# Fitting a nanobody to a yeast HIT domain

A phenylalanine sits on a strand of our target, offering a broad, oily ring for a binder to lean on. Nearby are a helix rich in aromatic side chains and stretches of backbone available for hydrogen bonds. The target is the HIT domain of bis(5'-adenosyl)-triphosphatase from Saccharomyces cerevisiae, and the binder is a 126-residue nanobody.

Target sequence: KPIYFSKFLVTEQVFYKSKYTYALVNLKPIVPGHVLIVPLRTTVLNLSDLTMPESQDYFKTLQLIHRFIKWQYKADSINVAIQDGPEAGQSVPHLHTHIIPRYKINNVGDLIY

Starting nanobody: EVQLVESGGGLVQPGGSLRLSCAASGFTLNLGSVIHWVRRAPGKGEELVARIFLFSGTTYYADSVKGRFTISADISKNTAYLQMNSLRVEDTAVYYCARGSLDSIFGRGLGAFDHWGQGTLVTVSS

Predicted starting complex, target first:
Amino acid sequence: KPIYFSKFLVTEQVFYKSKYTYALVNLKPIVPGHVLIVPLRTTVLNLSDLTMPESQDYFKTLQLIHRFIKWQYKADSINVAIQDGPEAGQSVPHLHTHIIPRYKINNVGDLIY
Amino acid sequence: EVQLVESGGGLVQPGGSLRLSCAASGFTLNLGSVIHWVRRAPGKGEELVARIFLFSGTTYYADSVKGRFTISADISKNTAYLQMNSLRVEDTAVYYCARGSLDSIFGRGLGAFDHWGQGTLVTVSS
């Protein structure tokens, strides 16, 4: 029922949930459509902490949300990024993958900045 | 013309039920849509009642209506719904539906949405 991103309650930001993974509307998006893919188990800190079933579900969810975000936000490309650990810039101690829409520089693509 | 049209309001006794509809006209609801039901009671501001993410069917409700109201959508009919059961006098309000993207969930009030309707009055009175 309640869904947590580390210690933060994020249930109302979740727009997709699978057996082991959820997709979260980012509180501070860089651009519209900047969402996060997060494992349900809050003790997963790093990519390598995922079990095999969690890994399979995580990547399946990542692919699904990647396609949805690319379609919905008419992105030309998608940044997929993990800051895996605090030294890599992980500010919330819970594994999460950024999905960020990107655009070619033109009249339409410049709307995101 | 692009609009959302609410219907199904009316006068009902406490404990009764109503089903509100929110039909999209001039545009199509799709998986990227987030539908909100917002109400405005006399002397009160806007209260977010419920929302549904069409992508997954995920729903959220205000504490005041949890267990009594159910939001749903039927993309094939271009319509969203609010089933209201066990109605109380304090549920009396004008009910609006509104549409936005995923990012609209952080908005407050109807100005945060890209489309919203004229509202339908629900009066709960004995």
């Amino acid at each position: 029922k309640p869904i947590y991103f580390s210690k933060f309650l994020v249930t109302e930001q979740v727009f997709y949930k699978s057996k082991y993974t959820y997709a979260l509307v980012n509180l501070k998006p860089i651009v519209p459509g900047h969402v996060l893919i997060v494992p349900l188990r809050t003790t997963v800190l790093n990519l390598s902490d995922l079990t095999m079933p969690e890994s399979q579900d995580y990547f399946k969810t990542l692919q699904l949300i990647h396609r949805f975000i690319k379609w919905q936000y008419k992105a030309d490309s998608i940044n997929v990024a993990i800051q895996d650990g605090p030294e890599a810039g992980q500010s919330v101690p819970h594994l999460h993958t950024h999905i960020i829409p990107r655009y070619k520089i033109n009249n339409v693509g410049d709307l995101i900045y | 013309e692009v609009q959302l049209v609410e219907s199904g309001g009316g006068l009902v006794q406490p404990g009764g039920s109503l089903r509100l509809s929110c039909a999209a006209s001039g545009f199509t609801l799709n998986l990227g849509s987030v539908i909100h039901w917002v109400r405005r009671a006399p002397g009160k501001g806007e209260e977010l009642v419920a929302r549904i993410f069409l992508f997954s069917g995920t729903t959220y409700y205000a504490d005041s209506v949890k267990g009594r109201f159910t939001i749903s959508a039927d993309i094939s009919k271009n319509t969203a719904y609010l089933q209201m059961n066990s109605l109380r006098v304090e549920d009396t309000a004008v009910y609006y539906c509104a549409r936005g993207s995923l990012d609209s969930i952080f908005g407050r009030g109807l100005g945060a949405f890209d489309h919203w309707g004229q509202g339908t009055l629900v009066t709960v009175s004995s």

Numbering runs sequentially along each chain, with no antibody scheme. Of the nanobody's binding loops, CDR1 starts against target Trp71, CDR2 covers Phe15 and its surroundings, and CDR3 reaches from Phe15 to Leu27. All structures and binding outcomes here come from computation, not measurement.

## 1. Isoleucine at 58 and 102

Isoleucine in place of both Thr58 and Leu102 shifts predicted binding strongly for the better. In CDR2, Thr58 only grazes the target, whereas Ile58 rests on its Phe15 and Tyr16. In CDR3, Ile102 keeps leucine's contact with target Phe15 and adds Val25 and Tyr73. Fuller coverage of this hydrophobic surface probably helps, though this mutant cannot divide the credit. It becomes the baseline, the best design so far, on which new changes are made.

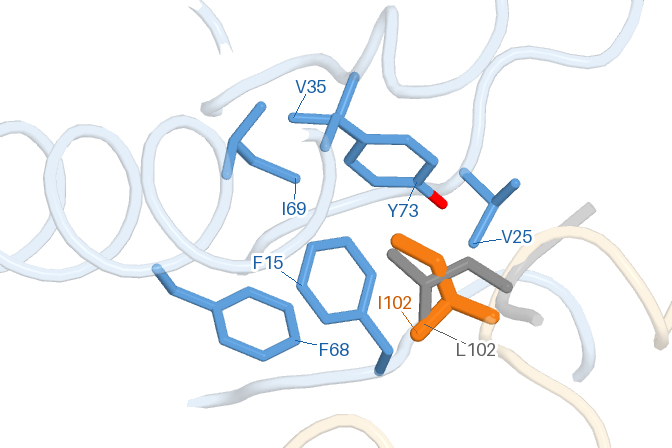
Isoleucine (new, orange) in place of Leu102 (old, gray), with target residues in blue, including Phe15, Val25 and Tyr73. In every panel, a dashed line is a polar contact in that particular model; the description keeps to bonds found in a majority of the models.

## 2. Leucine at 102, tryptophan at 103

Next come leucine in place of Ile102 and tryptophan in place of Asp103. Predicted affinity: worsened. Both positions lose target Tyr73, including the hydrogen bond from aspartate. Tryptophan instead lies against target Val25, Pro29 and Gly33 through Val35, and bonds to the Asn26 backbone, but these gains apparently fail to compensate. The baseline stays.

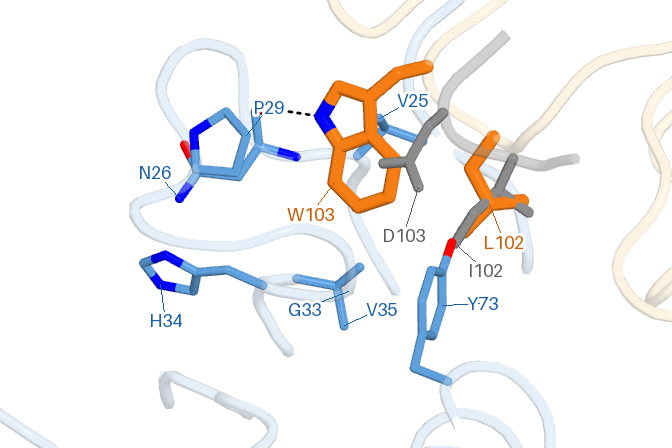
Tryptophan in place of Asp103 and leucine in place of Ile102, with target Val25, Pro29, His34 and Tyr73.

## 3. Aspartate at 30 and 107

Honestly, the mutant with aspartate in place of both Asn30 and Gly107 looks like a wash in the predictions. Binder residue 30 touches target Trp71 either way, and residue 107 has no lasting contact. Neither new charge finds a partner, and neither is kept.

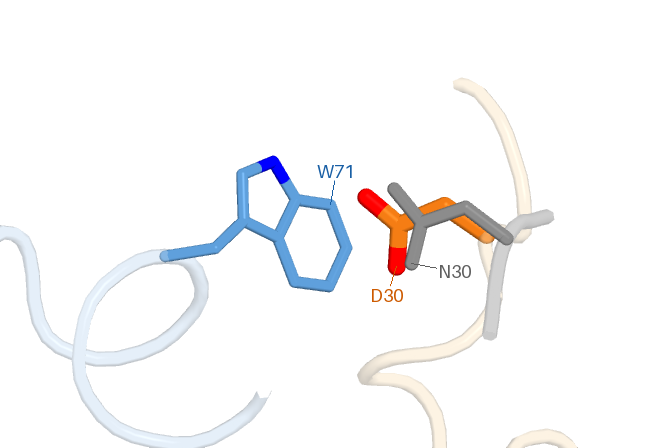
Aspartate in place of Asn30, beside target Trp71.

## 4. Serine at 32, leucine at 102, histidine at 106

Put simply, serine in place of Gly32, leucine in place of Ile102 and histidine in place of Phe106 are predicted to make this binder stick less tightly. Ser32 adds packing against target Trp71 and Gln72. Leu102 trades target Val25 and Tyr73 for Phe68, while His106 leaves Gln13, reaches Pro29 and bonds to the Asn26 backbone. Poorer hydrophobic packing by CDR3 could be responsible, but no change is isolated. All are dropped.

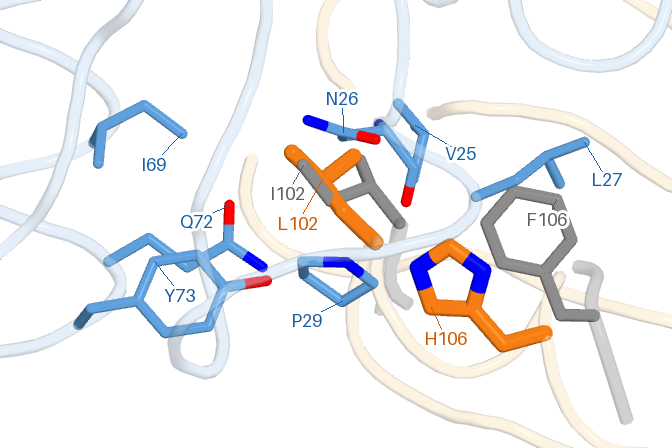
Leucine in place of Ile102 and histidine in place of Phe106, with target Val25, Asn26, Leu27 and Tyr73.

## 5. Isoleucine at 31, threonine at 101, arginine at 106

Isoleucine in place of Leu31, threonine in place of Ser101 and arginine in place of Phe106 shift modelled binding favorably. Ile31 settles against target Phe68 and Trp71, which leucine only brushes. Thr101, like serine, hardly meets target Gln72 and Tyr73.

Arg106 gives up phenylalanine's packing on target Gln13 and Val25, but bonds to the Asn26 backbone and lies along Leu27 and Pro29, a natural fit for a long chain with a polar tip. Binder Asp103 also gains target Pro32 and a bond to the Gly33 backbone. All three changes enter the baseline.

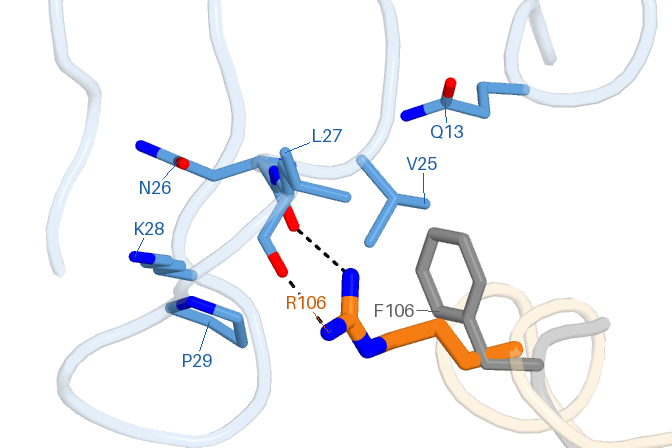
Arginine in place of Phe106, with target Gln13 and Val25 through Pro29.

## 6. Asparagine at 104, alanine at 107

This mutant has asparagine in place of Ser104 and alanine in place of Gly107. Computed affinity: maintained. Neither CDR3 position holds on to the target before or after. A salt bridge appears between binder Arg108 and target Glu12 without evident net benefit, and the baseline is unchanged.

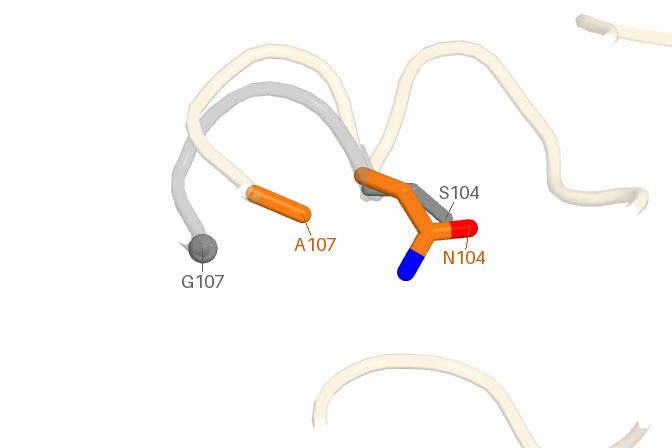
Asparagine in place of Ser104 and alanine in place of Gly107, with no target residue near enough to draw.

## 7. Leucine at 53, phenylalanine at 106

Leucine in place of Phe53, with phenylalanine in place of Arg106, looks like a big step backward for predicted binding. Leu53 still touches target Phe15, but cannot pair ring against ring. Phe106 resumes its original packing, without arginine's bond to target Asn26. Elsewhere, binder Gly32 and Tyr60 lose hydrogen bonds to target Gln72 and Thr11 respectively, suggesting a wider disturbance. Neither change is kept.

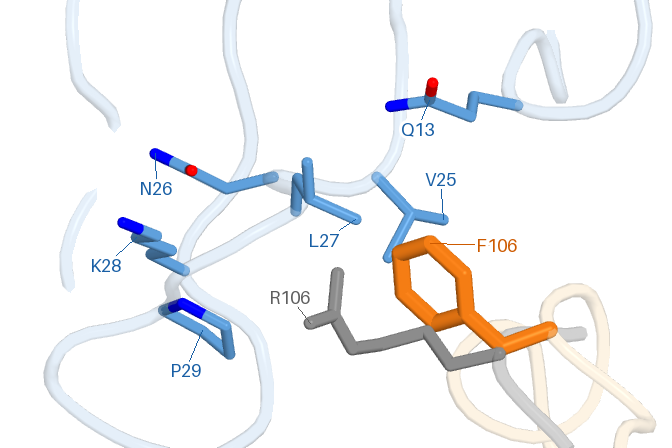
Phenylalanine in place of Arg106, with target Gln13, Val25, Asn26 and Leu27.

## 8. Alanine at 55, tryptophan at 103

With alanine in place of Phe55 and tryptophan in place of Asp103, the binder is expected to stick far less tightly. In the baseline, Phe55 spans target Phe15 and Tyr16 on the strand and Leu64, Ile65 and Phe68 on the helix, while Asp103 bonds to target Gly33 and Tyr73. Alanine is presumably too small to fill that hydrophobic gap, but the mutant cannot be placed reliably, so its contacts are unknown. The baseline holds.

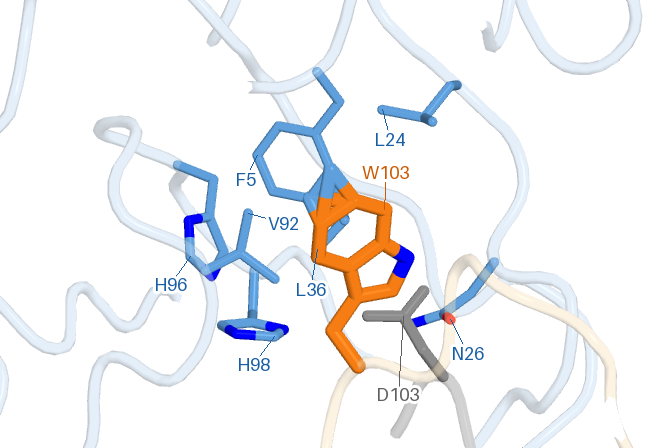
Tryptophan in place of Asp103, with the old binder laid onto the new pose near target Phe5, Leu24, His96 and His98.

## 9. Isoleucine at 55, leucine at 106

Isoleucine in place of Phe55 and leucine in place of Arg106 move computed binding in an unfavorable direction. Of the ring's target partners, Ile55 retains only Phe68. Leu106 rests on target Val25, Leu27 and Pro29 but loses the bond to Asn26. Being greasy may not be enough at 55 without phenylalanine's reach, although either change could contribute. Both are discarded.

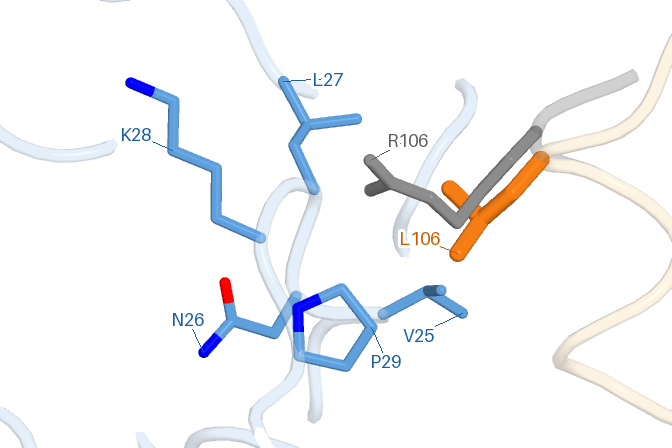
Leucine in place of Arg106, along target Val25 through Pro29.

## 10. Leucine at 31, phenylalanine at 58

Now we have leucine in place of Ile31 and phenylalanine in place of Ile58. Predicted affinity falls. Leu31 draws back from target Phe68 and Trp71, and Phe58 swaps target Tyr16 for Val14 and Lys17. Binder Phe55 also loses target Phe15, so the extra ring may be unsettling its CDR2 neighbors. The baseline stays.

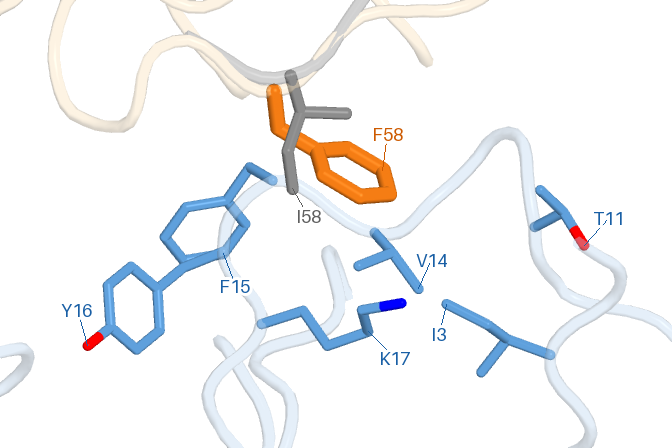
Phenylalanine in place of Ile58, with target Val14, Phe15, Tyr16 and Lys17.

## 11. Leucine at 31, phenylalanine at 106

The mutant with leucine in place of Ile31 and phenylalanine in place of Arg106 looks about even with the baseline in predicted binding. Leu31 loosens its contact with the target helix, and Phe106 exchanges the bond to target Asn26 for packing that includes Gln13 and Val25. Neither is adopted.

This points to Leu53 as the likely problem in mutant 7. It also hints that Thr101 matters in mutant 5, though its faint contacts do not show how.

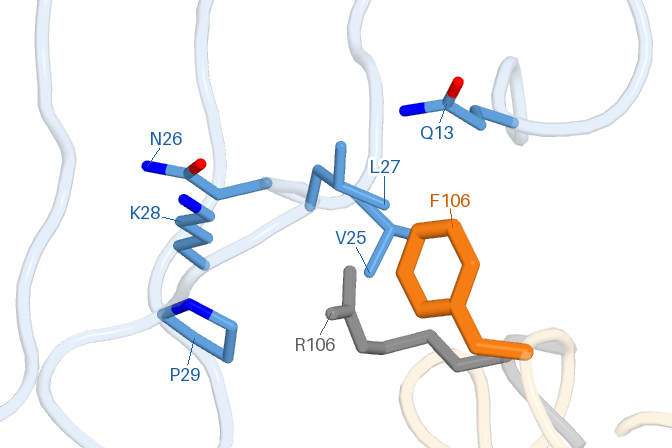
Phenylalanine in place of Arg106, beside target Gln13 and Val25 through Pro29.

## 12. Alanine at 107, serine at 111

Alanine in place of Gly107 and serine in place of Gly111 are predicted to make the binder stick slightly more tightly. Neither position has a steady target partner before or after, though binder Ile102 now reaches target Phe68. Replacing glycines might stiffen CDR3, but that is a guess, and Ala107 brings no evident gain in mutant 6. Both changes join the baseline.

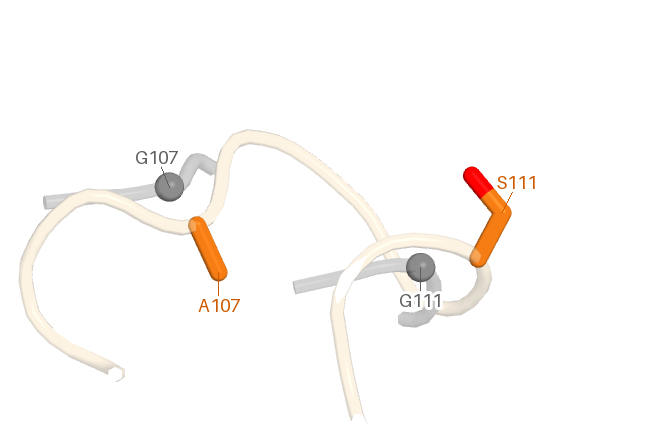
Alanine in place of Gly107 and serine in place of Gly111, with no target residue close enough to show.

## 13. Leucine at 31 and 102, threonine at 58

Leucine in place of both Ile31 and Ile102, with threonine in place of Ile58, shifts predicted binding unfavorably. Leu31 still meets target Trp71, but Thr58 loses target Tyr16, and Leu102 loses target Val25 and Tyr73. Binder Tyr60 also gives up its bonds to the backbone of target Thr11 and Val14. A looser hold around the strand plausibly explains the decline, and the baseline stands.

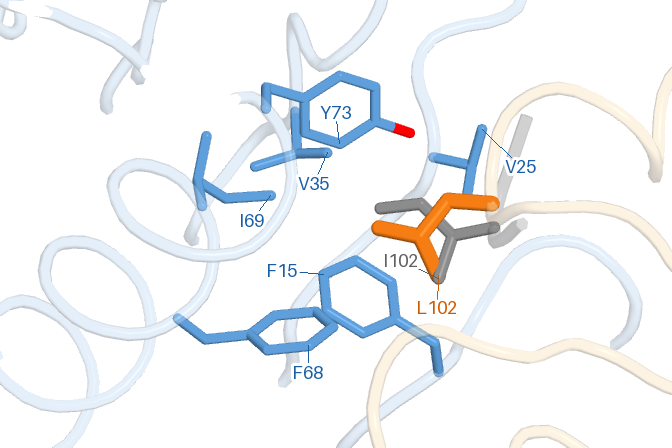
Leucine in place of Ile102, with target Phe15, Val25, Phe68 and Tyr73.

## 14. Leucine at 31 and 102

Here leucine goes in place of both Ile31 and Ile102. Modelled affinity: about the same. Leu31 only skims the target helix and Leu102 again loses target Val25 and Tyr73, so those contacts seem dispensable. Mutant 13 differs only in having threonine at 58, which singles out Ile58 as valuable, probably because its nonpolar side chain suits the rings of target Phe15 and Tyr16. The baseline is unchanged.

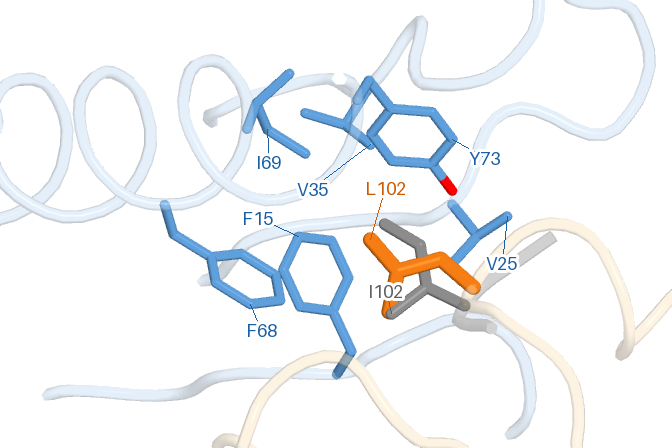
Leucine in place of Ile102, among target Phe15, Val25, Val35, Phe68, Ile69 and Tyr73.

## 15. Tyrosine at 51, valine at 55, phenylalanine at 56

Honestly, tyrosine in place of Arg51, valine in place of Phe55 and phenylalanine in place of Ser56 look like a major setback for predicted binding. In the baseline, Arg51 and Ser56 bond to the backbone of target Glu12 and Phe15 respectively, while Phe55 bridges strand and helix. The changes may dismantle that CDR2 arrangement, but no dependable bound structure emerges to confirm it. None is kept.

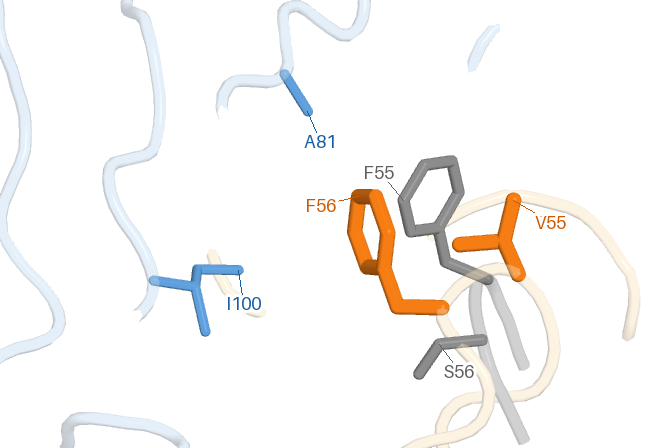
Valine in place of Phe55 and phenylalanine in place of Ser56, with the old binder laid onto the new pose near target Ala81 and Ile100.

## 16. Leucine at 53 and phenylalanine at 106, revisited

Put simply, leucine in place of Phe53 and phenylalanine in place of Arg106 are expected to make the current baseline stick far less tightly. The old residues contact target Phe15 and the Asn26 loop respectively, but the mutant's placement is too uncertain to read new contacts. Since mutant 11 tolerates Phe106, losing the ring at 53 is again the likelier cause. Both changes are dropped.

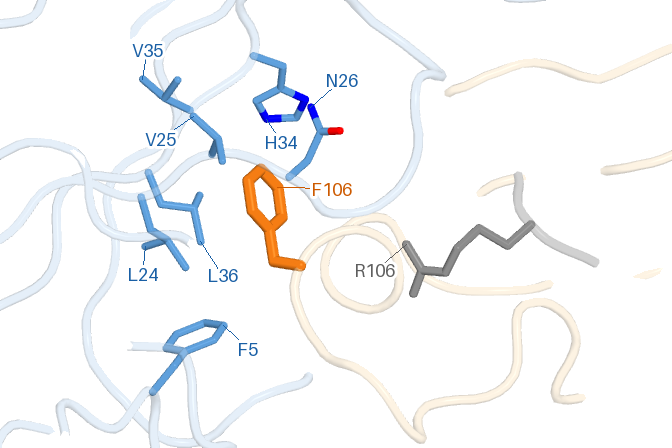
Phenylalanine in place of Arg106, with the old binder laid onto the new pose near target Leu24, Val25, Asn26 and His34.

## What this target wants

The best design overall is mutant 12, with a confidently modelled interface and far better predicted binding than the start. It carries Ile31, Ile58, Thr101, Ile102, Arg106, Ala107 and Ser111.

Final nanobody: EVQLVESGGGLVQPGGSLRLSCAASGFTLNIGSVIHWVRRAPGKGEELVARIFLFSGITYYADSVKGRFTISADISKNTAYLQMNSLRVEDTAVYYCARGTIDSIRARGLSAFDHWGQGTLVTVSS

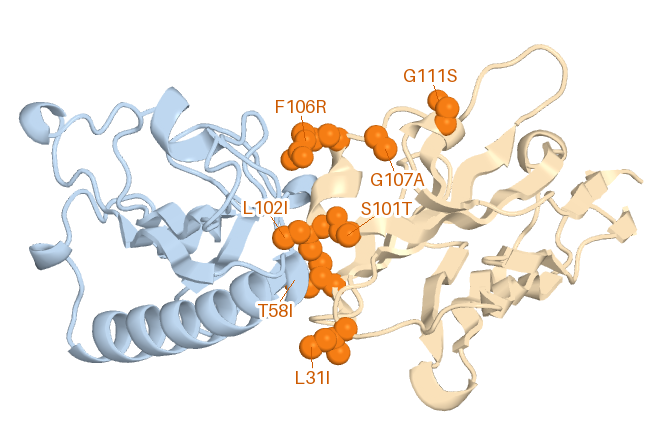
The final complex, with the target pale blue, the binder pale orange and side chains that differ from the start as orange spheres.

The predictions favor a well-fitted hydrophobic cover over target Phe15, Tyr16 and the nearby helix. CDR2 supplies its core, with phenylalanine at 53 and 55 and a medium-sized nonpolar isoleucine at 58. Around these, binder Arg51, Ser56 and Tyr60 bond to the target's backbone, though none is tested alone.

In CDR3, the predictions favor keeping aspartate at 103, where it bonds to target Gly33 and Tyr73. They accept isoleucine or leucine at 102, as at 31 in CDR1, and arginine or phenylalanine at 106. Replacing the glycines at 107 and 111 together adds a slight predicted benefit.

The changes to avoid, judging mostly from combined mutants, are aliphatic side chains at 53 or 55, threonine or a bulky ring at 58, and tryptophan at 103. On this surface, predicted binding seems to depend on a side chain's shape as well as its greasiness.